The target is NrdH-redoxin from Micrococcaceae.

Target sequence: MCLAQRKKPSVDLKLLTKPECHLCAAAKQTMDEITSEYNIGWQEISTTDHPELAEQFAEEIPVLFINDKQRDFWVIDPARLRLMIEAGLES

Starting minibinder sequence: SDEESFRARQFLRKFANVPDSVALDILKDPKVRKRILKRLKDFAKDNGELKDEVKDLAKSLAKGVKPETVRKFKAFVKKLLIALDQ

The two are predicted to dock like this:
């Protein structure tokens, strides 16, 4: 039996946020709660560091990217996030 | 493009279906509000009745983003989506 951790899962979670954003705070809380259930991480990407993303997604922030594709925005649905994480971990 | 039009319609569908408190938070950002209004105006531009309604909605939002104004905004988005499906 291999005691080393399994191969890195192909689930890369990024949340695009902006400063002073109430929806972003709620989305981060959902990200923390759900990812902890799977012992995986996620990355916050701020519009202050990424002006092209800020312009491209201005009306949809916060935006959830999974493997660099937009999968949810504004309100992150916990049930949908669980399903997408589980699908990625099984591949 | 066809992909931009599809994304814009899906964006409006999600907006119409989020809770009113979420829609209010979205519309409180003046930059976001301006871009959403531009999309509504573009979709409504060839329908005189809808064009007049989006203009009135924009005037109401300029007076303040309040729960009643948000409900009117969401109702108009639903009406617009129905018209686009014809």
């Amino acid at each position: 039996m291999c005691l080393a951790q399994r191969k890195k899962p192909s689930v890369d979670l990024k949340l695009l946020t902006k400063p002073e954003c109430h929806l972003c705070a709620a989305a981060k809380q959902t990200m923390d709660e759900i990812t902890s259930e799977y012992n995986i991480g996620w990355q916050e990407i701020s519009t202050t560091d990424h002006p092209e993303l800020a312009e491209q997604f201005a009306e949809e922030i916060p935006v959830l990217f999974i493997n660099d594709k937009q999968r949810d925005f504004w309100v992150i649905d916990p049930a949908r996030l669980r399903l997408m994480i589980e699908a990625g971990l099984e591949s | 493009s066809d992909e931009e039009s599809f994304r814009a319609r899906q964006f409006l569908r999600k907006f119409a279906n989020v809770p009113d408190s979420v829609a209010l938070d979205i519309l409180k950002d003046p930059k976001v509000r301006k871009r959403i209004l531009k999309r509504l105006k573009d979709f409504a531009k060839d329908n005189g009745e809808l064009k007049d309604e989006v203009k009135d909605l924009a005037k109401s939002l300029a007076k303040g983003v309040k729960p009643e104004t948000v409900r009117k905004f969401k109702a108009f988005v639903k009406k617009l989506l129905i018209a686009l499906d014809q």

All structures and binding effects described here are computed, not measured.

## Design 1

Gain, loss or no change from F11Y/F15M?

Prediction: Essentially no change, so the starting design remains the reference, the best so far. In the binder's first helix, Phe11 packs against target Glu59, Glu60, Phe73 and Trp74, whereas Tyr11 keeps only Glu60 and Phe73. Met15, also hydrophobic, takes over Phe15's contact with target Trp74. New contacts from binder Ile36 to target Glu59 and binder Arg39 to target Glu60 may offset the losses.

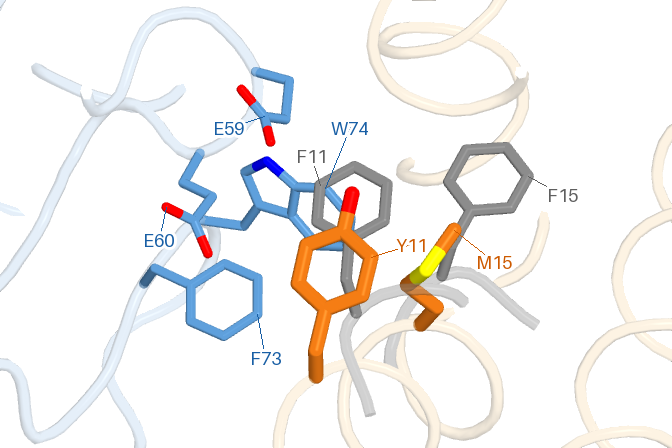
F11Y/F15M beside target Glu59, Glu60, Phe73 and Trp74, with old side chains gray, new ones orange and target residues blue. The close-ups each come from a single predicted structure, whose polar contacts are dashed; a bond that most other predictions lack is treated as absent in the text.

## Design 2

How does I26A/I36T change affinity for the target?

Prediction: It probably lowers it. Binder Ile26, in the second helix, lies against target Trp74, while binder Ile36, in the third, grazes target Glu59. The variant cannot be placed confidently on the target. Lost hydrophobic bulk is a plausible cause, at either position or both.

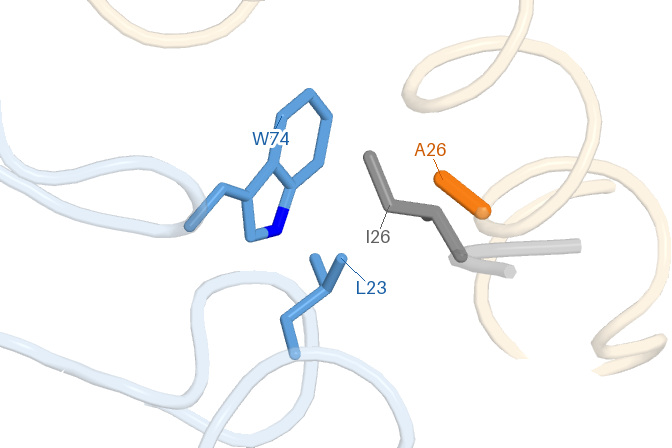
I26A with target Leu23 and Trp74.

## Design 3

True or false: the R9K variant binds less tightly than the reference.

Prediction: False; binding is roughly equal, and the reference stays. Neither arginine nor lysine at this first-helix position touches the target consistently, and the charge is conserved. Binder Arg35 loses its hydrogen bond to the backbone of target Glu55, at no apparent cost.

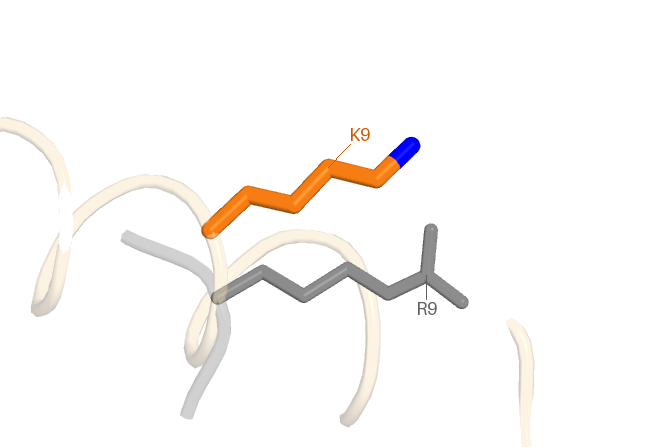
R9K, with no target residue near enough to draw.

## Design 4

Does K14R/V22Y weaken the interaction with the target?

Prediction: Yes, greatly. From the first helix, binder Lys14 forms a salt bridge with target Asp72, hydrogen-bonds to the backbone of Phe73 and packs against Phe73 and Trp74. Binder Val22, in the second helix, nestles against target Leu23 and Val75. No reliable complex emerges for the variant. Arginine keeps the charge, but its broad tip or tyrosine's large ring may not fit.

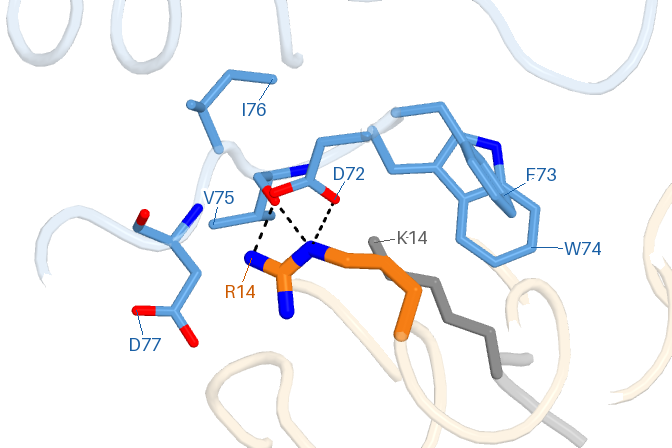
K14R with target Asp72, Phe73, Trp74, Val75, Ile76 and Asp77.

## Design 5

Is K14V/R35H favourable or unfavourable for binding?

Prediction: Strongly unfavourable. Binder Arg35, in the third helix, pairs with target Glu55 and hydrogen-bonds to its backbone. Histidine is shorter and mostly neutral, and valine cannot replace the salt bridge from binder Lys14 to target Asp72. The variant's position is uncertain, and either lost charge could be responsible.

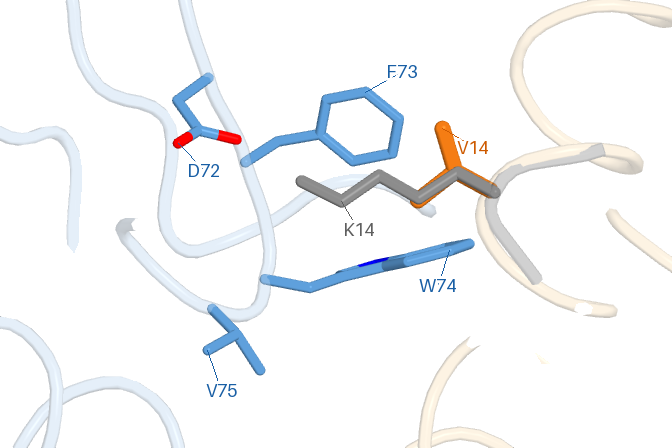
K14V laid onto the reference pose, with target Asp72, Phe73, Trp74 and Val75.

## Design 6

How does K14L rate as a modification to the binder?

Prediction: Very harmful, most likely. This mutation alone leaves the binder without a dependable pose. Leucine is hydrophobic like lysine's stem, but lacks the amino group that engages target Asp72 and the Phe73 backbone. Hydrophobic contact alone appears insufficient here.

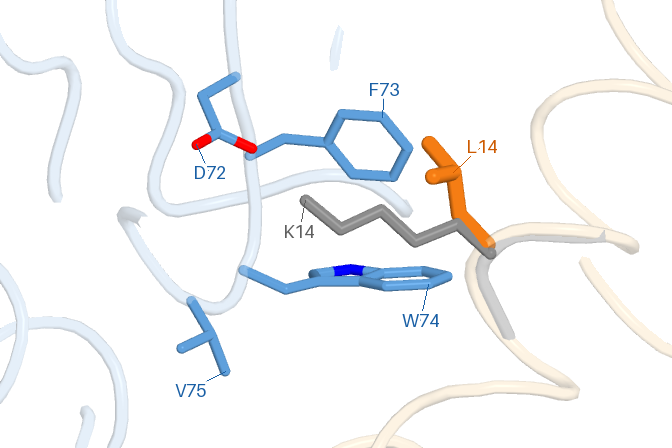
K14L laid onto the reference pose, with target Asp72, Phe73, Trp74 and Val75.

## Design 7

Gain, loss or no change from K14F/R39N?

Prediction: A large loss. Binder Arg39, in the third helix, forms a salt bridge with target Glu59, as binder Lys14 does with target Asp72. Neither replacement is charged, and no convincing complex forms. Losing the lysine could be enough, judging from K14L, so the cost of R39N is unknown.

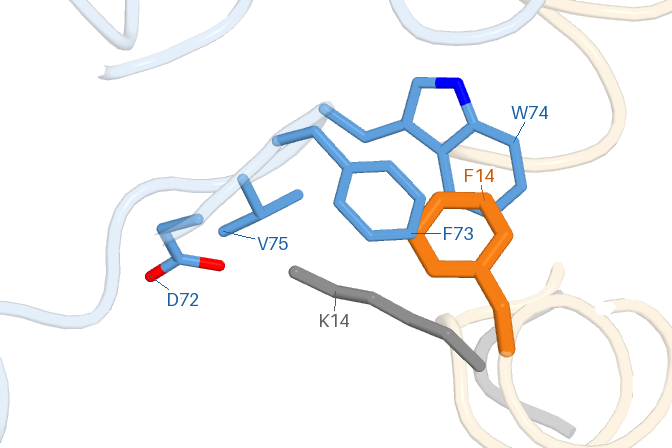
K14F laid onto the reference pose, with target Asp72, Phe73, Trp74 and Val75.

## Design 8

How does I26E/D29M change affinity for the target?

Prediction: It probably lowers it sharply. Binder Asp29, in a loop, pairs with target Lys18, which methionine cannot do. Glutamate puts a charge where binder Ile26 offers target Trp74 a hydrophobic surface. Either mismatch might explain why the variant has no trustworthy placement.

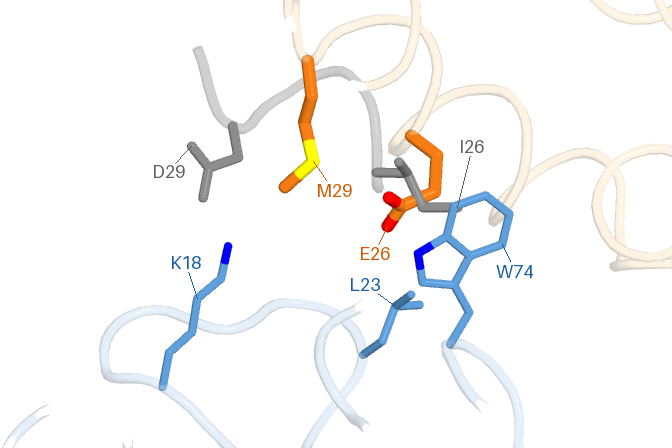
I26E/D29M with target Lys18, Leu23 and Trp74.

## Design 9

True or false: the D25A variant binds less tightly than the reference.

Prediction: False; the two bind about equally, and the reference stays. Binder Asp25, in the second helix, only brushes target His22 and Leu23, and alanine does the same. The aspartate seems to contribute little.

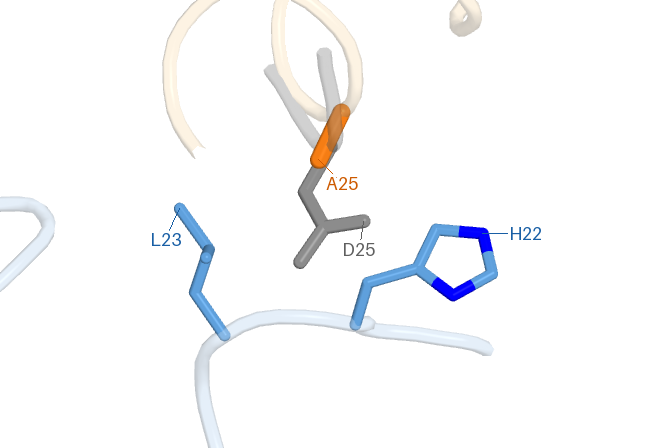
D25A with target His22 and Leu23.

## Design 10

Does D25M/I26S weaken the interaction with the target?

Prediction: Yes, it weakens it, and the bound arrangement becomes uncertain. Small, polar serine is a poor substitute for binder Ile26 against target Trp74. Since binder Asp25 makes little contact and is dispensable in D25A, I26S is the likelier cause, though methionine may add its own penalty.

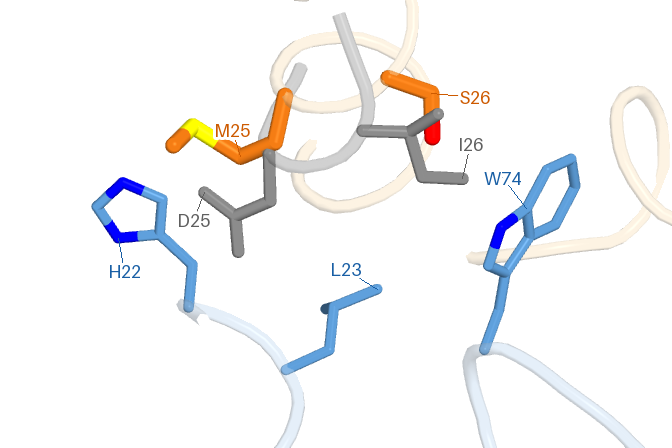
D25M/I26S with target His22, Leu23 and Trp74.

## Design 11

Is D25E/I26V favourable or unfavourable for binding?

Prediction: Favourable, and this design becomes the reference. Binder Glu25, one carbon longer than aspartate, turns a glancing contact with target Leu23 into real packing. Binder Val26 is smaller than isoleucine but remains branched and hydrophobic, and still meets target Trp74. Extra reach, a better fit or both may explain the gain.

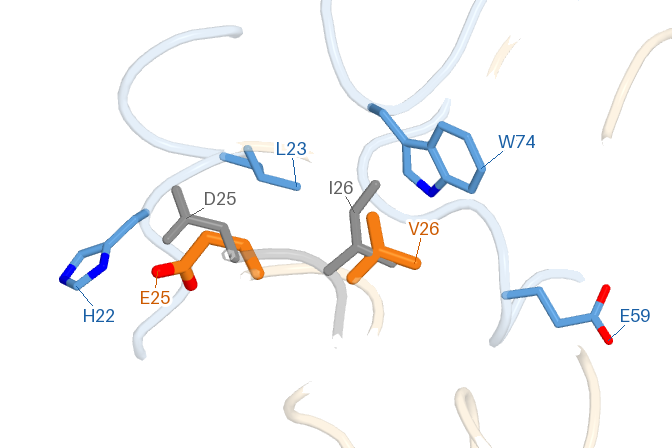
D25E/I26V with target His22, Leu23, Glu59 and Trp74.

## Design 12

How does V22L/R35Y rate as a modification to the binder?

Prediction: Very harmful, most likely. Binder Leu22 still touches target Leu23 and Val75. Binder Tyr35 retains arginine's packing on target Glu59 but loses the salt bridge and backbone hydrogen bond to Glu55.

Elsewhere, binder Glu25 loses its packing on target Leu23, and the salt bridges from binder Asp29 and Arg39 to target Lys18 and Glu59 disappear. Binder Arg7 gains contacts with target Phe57 and the Gln56 backbone. Such scattered changes suggest that the binder shifts, which either mutation could cause.

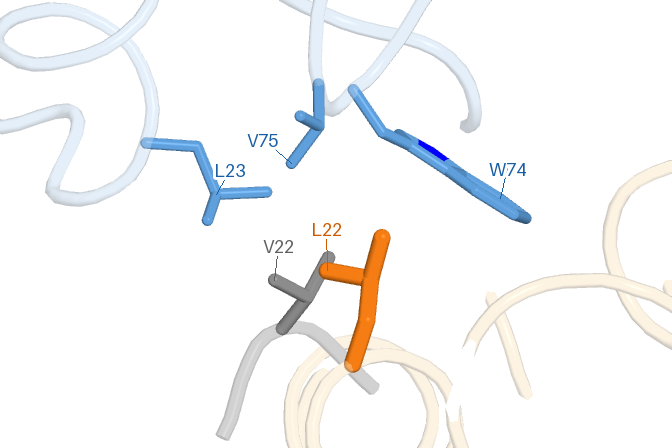
V22L with target Leu23, Trp74 and Val75.

## Design 13

Gain, loss or no change from K14N/I36A?

Prediction: A large loss. In the current reference, binder Lys14 also hydrogen-bonds to the backbone of target Val75. Asparagine is polar but short and uncharged, so it probably cannot reproduce lysine's network, and the variant finds no reliable pose. Binder Ile36 only skims target Glu59, making K14N the stronger suspect.

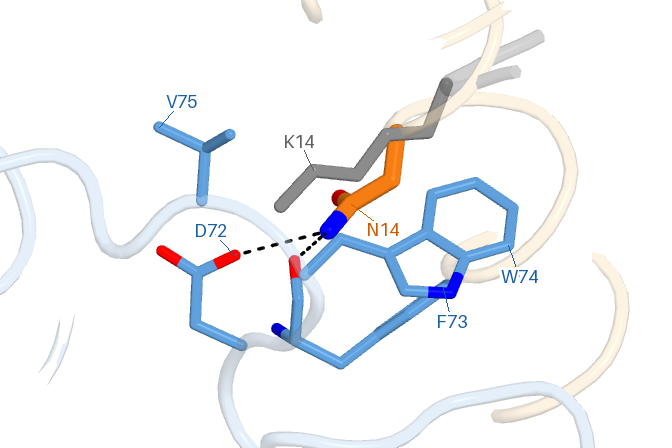
K14N with target Asp72, Phe73, Trp74 and Val75.

## Design 14

How does E25N/V26I change affinity for the target?

Prediction: It probably lowers it substantially. Binder Asn25 makes only faint contact with target His22 and Leu23, giving up glutamate's packing on Leu23, while the restored binder Ile26 still rests on target Trp74. This fits a benefit from length at position 25, but the contacts do not explain so large a drop.

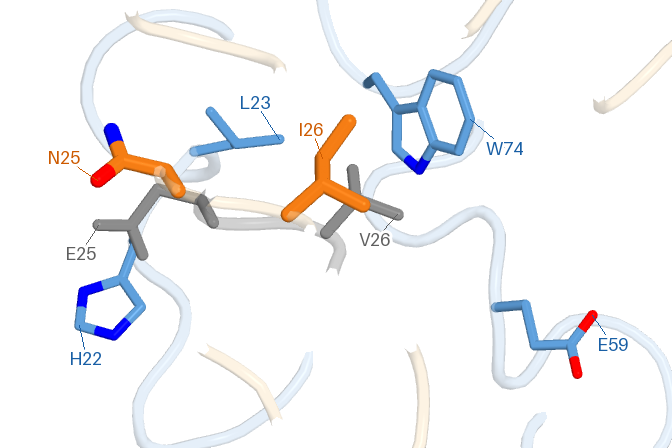
E25N/V26I with target His22, Leu23, Glu59 and Trp74.

## Design 15

True or false: the A23M variant binds less tightly than the reference.

Prediction: False; it binds more tightly and becomes the reference, carrying D25E/I26V forward. Binder Ala23, in the second helix, has no consistent target contact, whereas long, flexible methionine reaches target Trp74. Binder Val18 now touches that ring too, binder Glu25 hydrogen-bonds to target His22, and binder Arg35 packs against target Ala58. Fuller burial of the tryptophan plausibly drives the gain.

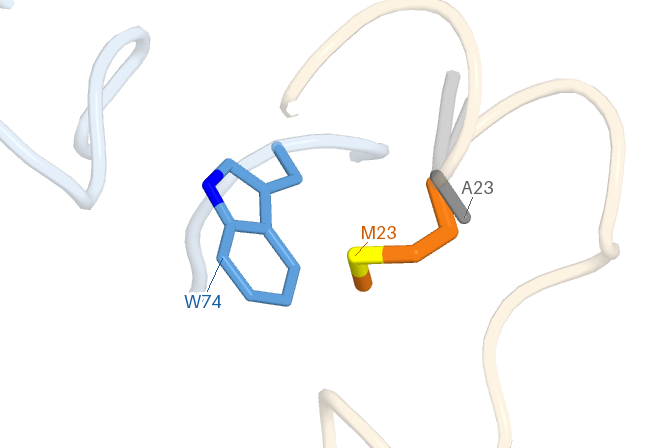
A23M with target Trp74.

## Design 16

Does Q10N weaken the interaction with the target?

Prediction: No, it is essentially unaffected, and the mutation is not kept. Binder Gln10, in the first helix, hardly touches target Phe73, and the shorter asparagine behaves likewise, so there is probably little to lose.

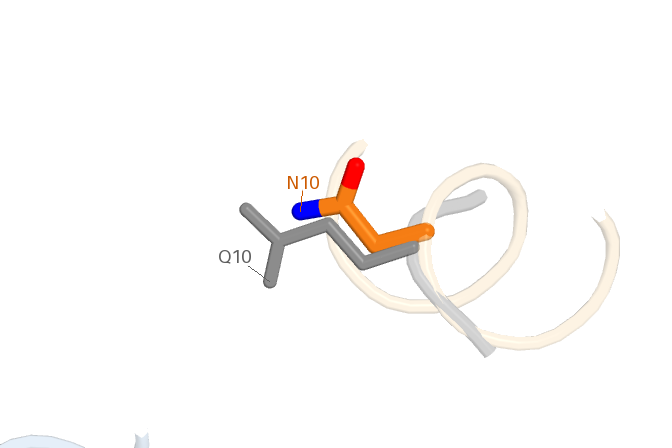
Q10N, with no target residue near enough to draw.

## What the predictions favour

The best design is Design 15, carrying A23M/D25E/I26V. Its modelled interface is confident, and it is predicted to bind far better than the start.

Final sequence: SDEESFRARQFLRKFANVPDSVMLEVLKDPKVRKRILKRLKDFAKDNGELKDEVKDLAKSLAKGVKPETVRKFKAFVKKLLIALDQ

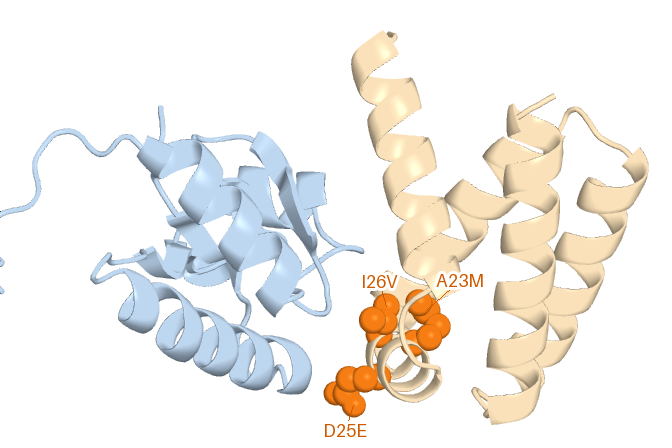
The final complex, with the target pale blue, the binder pale orange and side chains differing from the start as orange spheres.

The predictions favour a hydrophobic enclosure for target Trp74, built from binder Phe11, Phe15, Val18, Met23 and Val26. Position 23 benefits from methionine's reach, and position 26 suits a branched hydrophobic residue; designs with alanine, serine or glutamate there fare worse, though each has a second mutation. Binder Val22 covers target Leu23 and Val75, and both designs that enlarge it fare poorly, again alongside other changes.

Binder Lys14 appears central, joining target Asp72 and the Phe73 and Val75 backbone while its stem lies against the aromatic rings. Every design replacing it is predicted to bind far worse, even with arginine, although only leucine is tested alone.

Around this core, the predictions favour binder Glu25 against target His22 and Leu23, and complementary charges: binder Asp29 for target Lys18, and binder Arg7, Arg35 and Arg39 for the acidic patch of target Glu55, Glu59 and Glu60, with binder Val32 and Ile36 packing on Glu59. Binder positions 9 and 10 tolerate conservative swaps. The changes to avoid are replacing Lys14 and, more tentatively, crowding position 22, making position 26 tiny or polar, and removing the charges that pair with the target.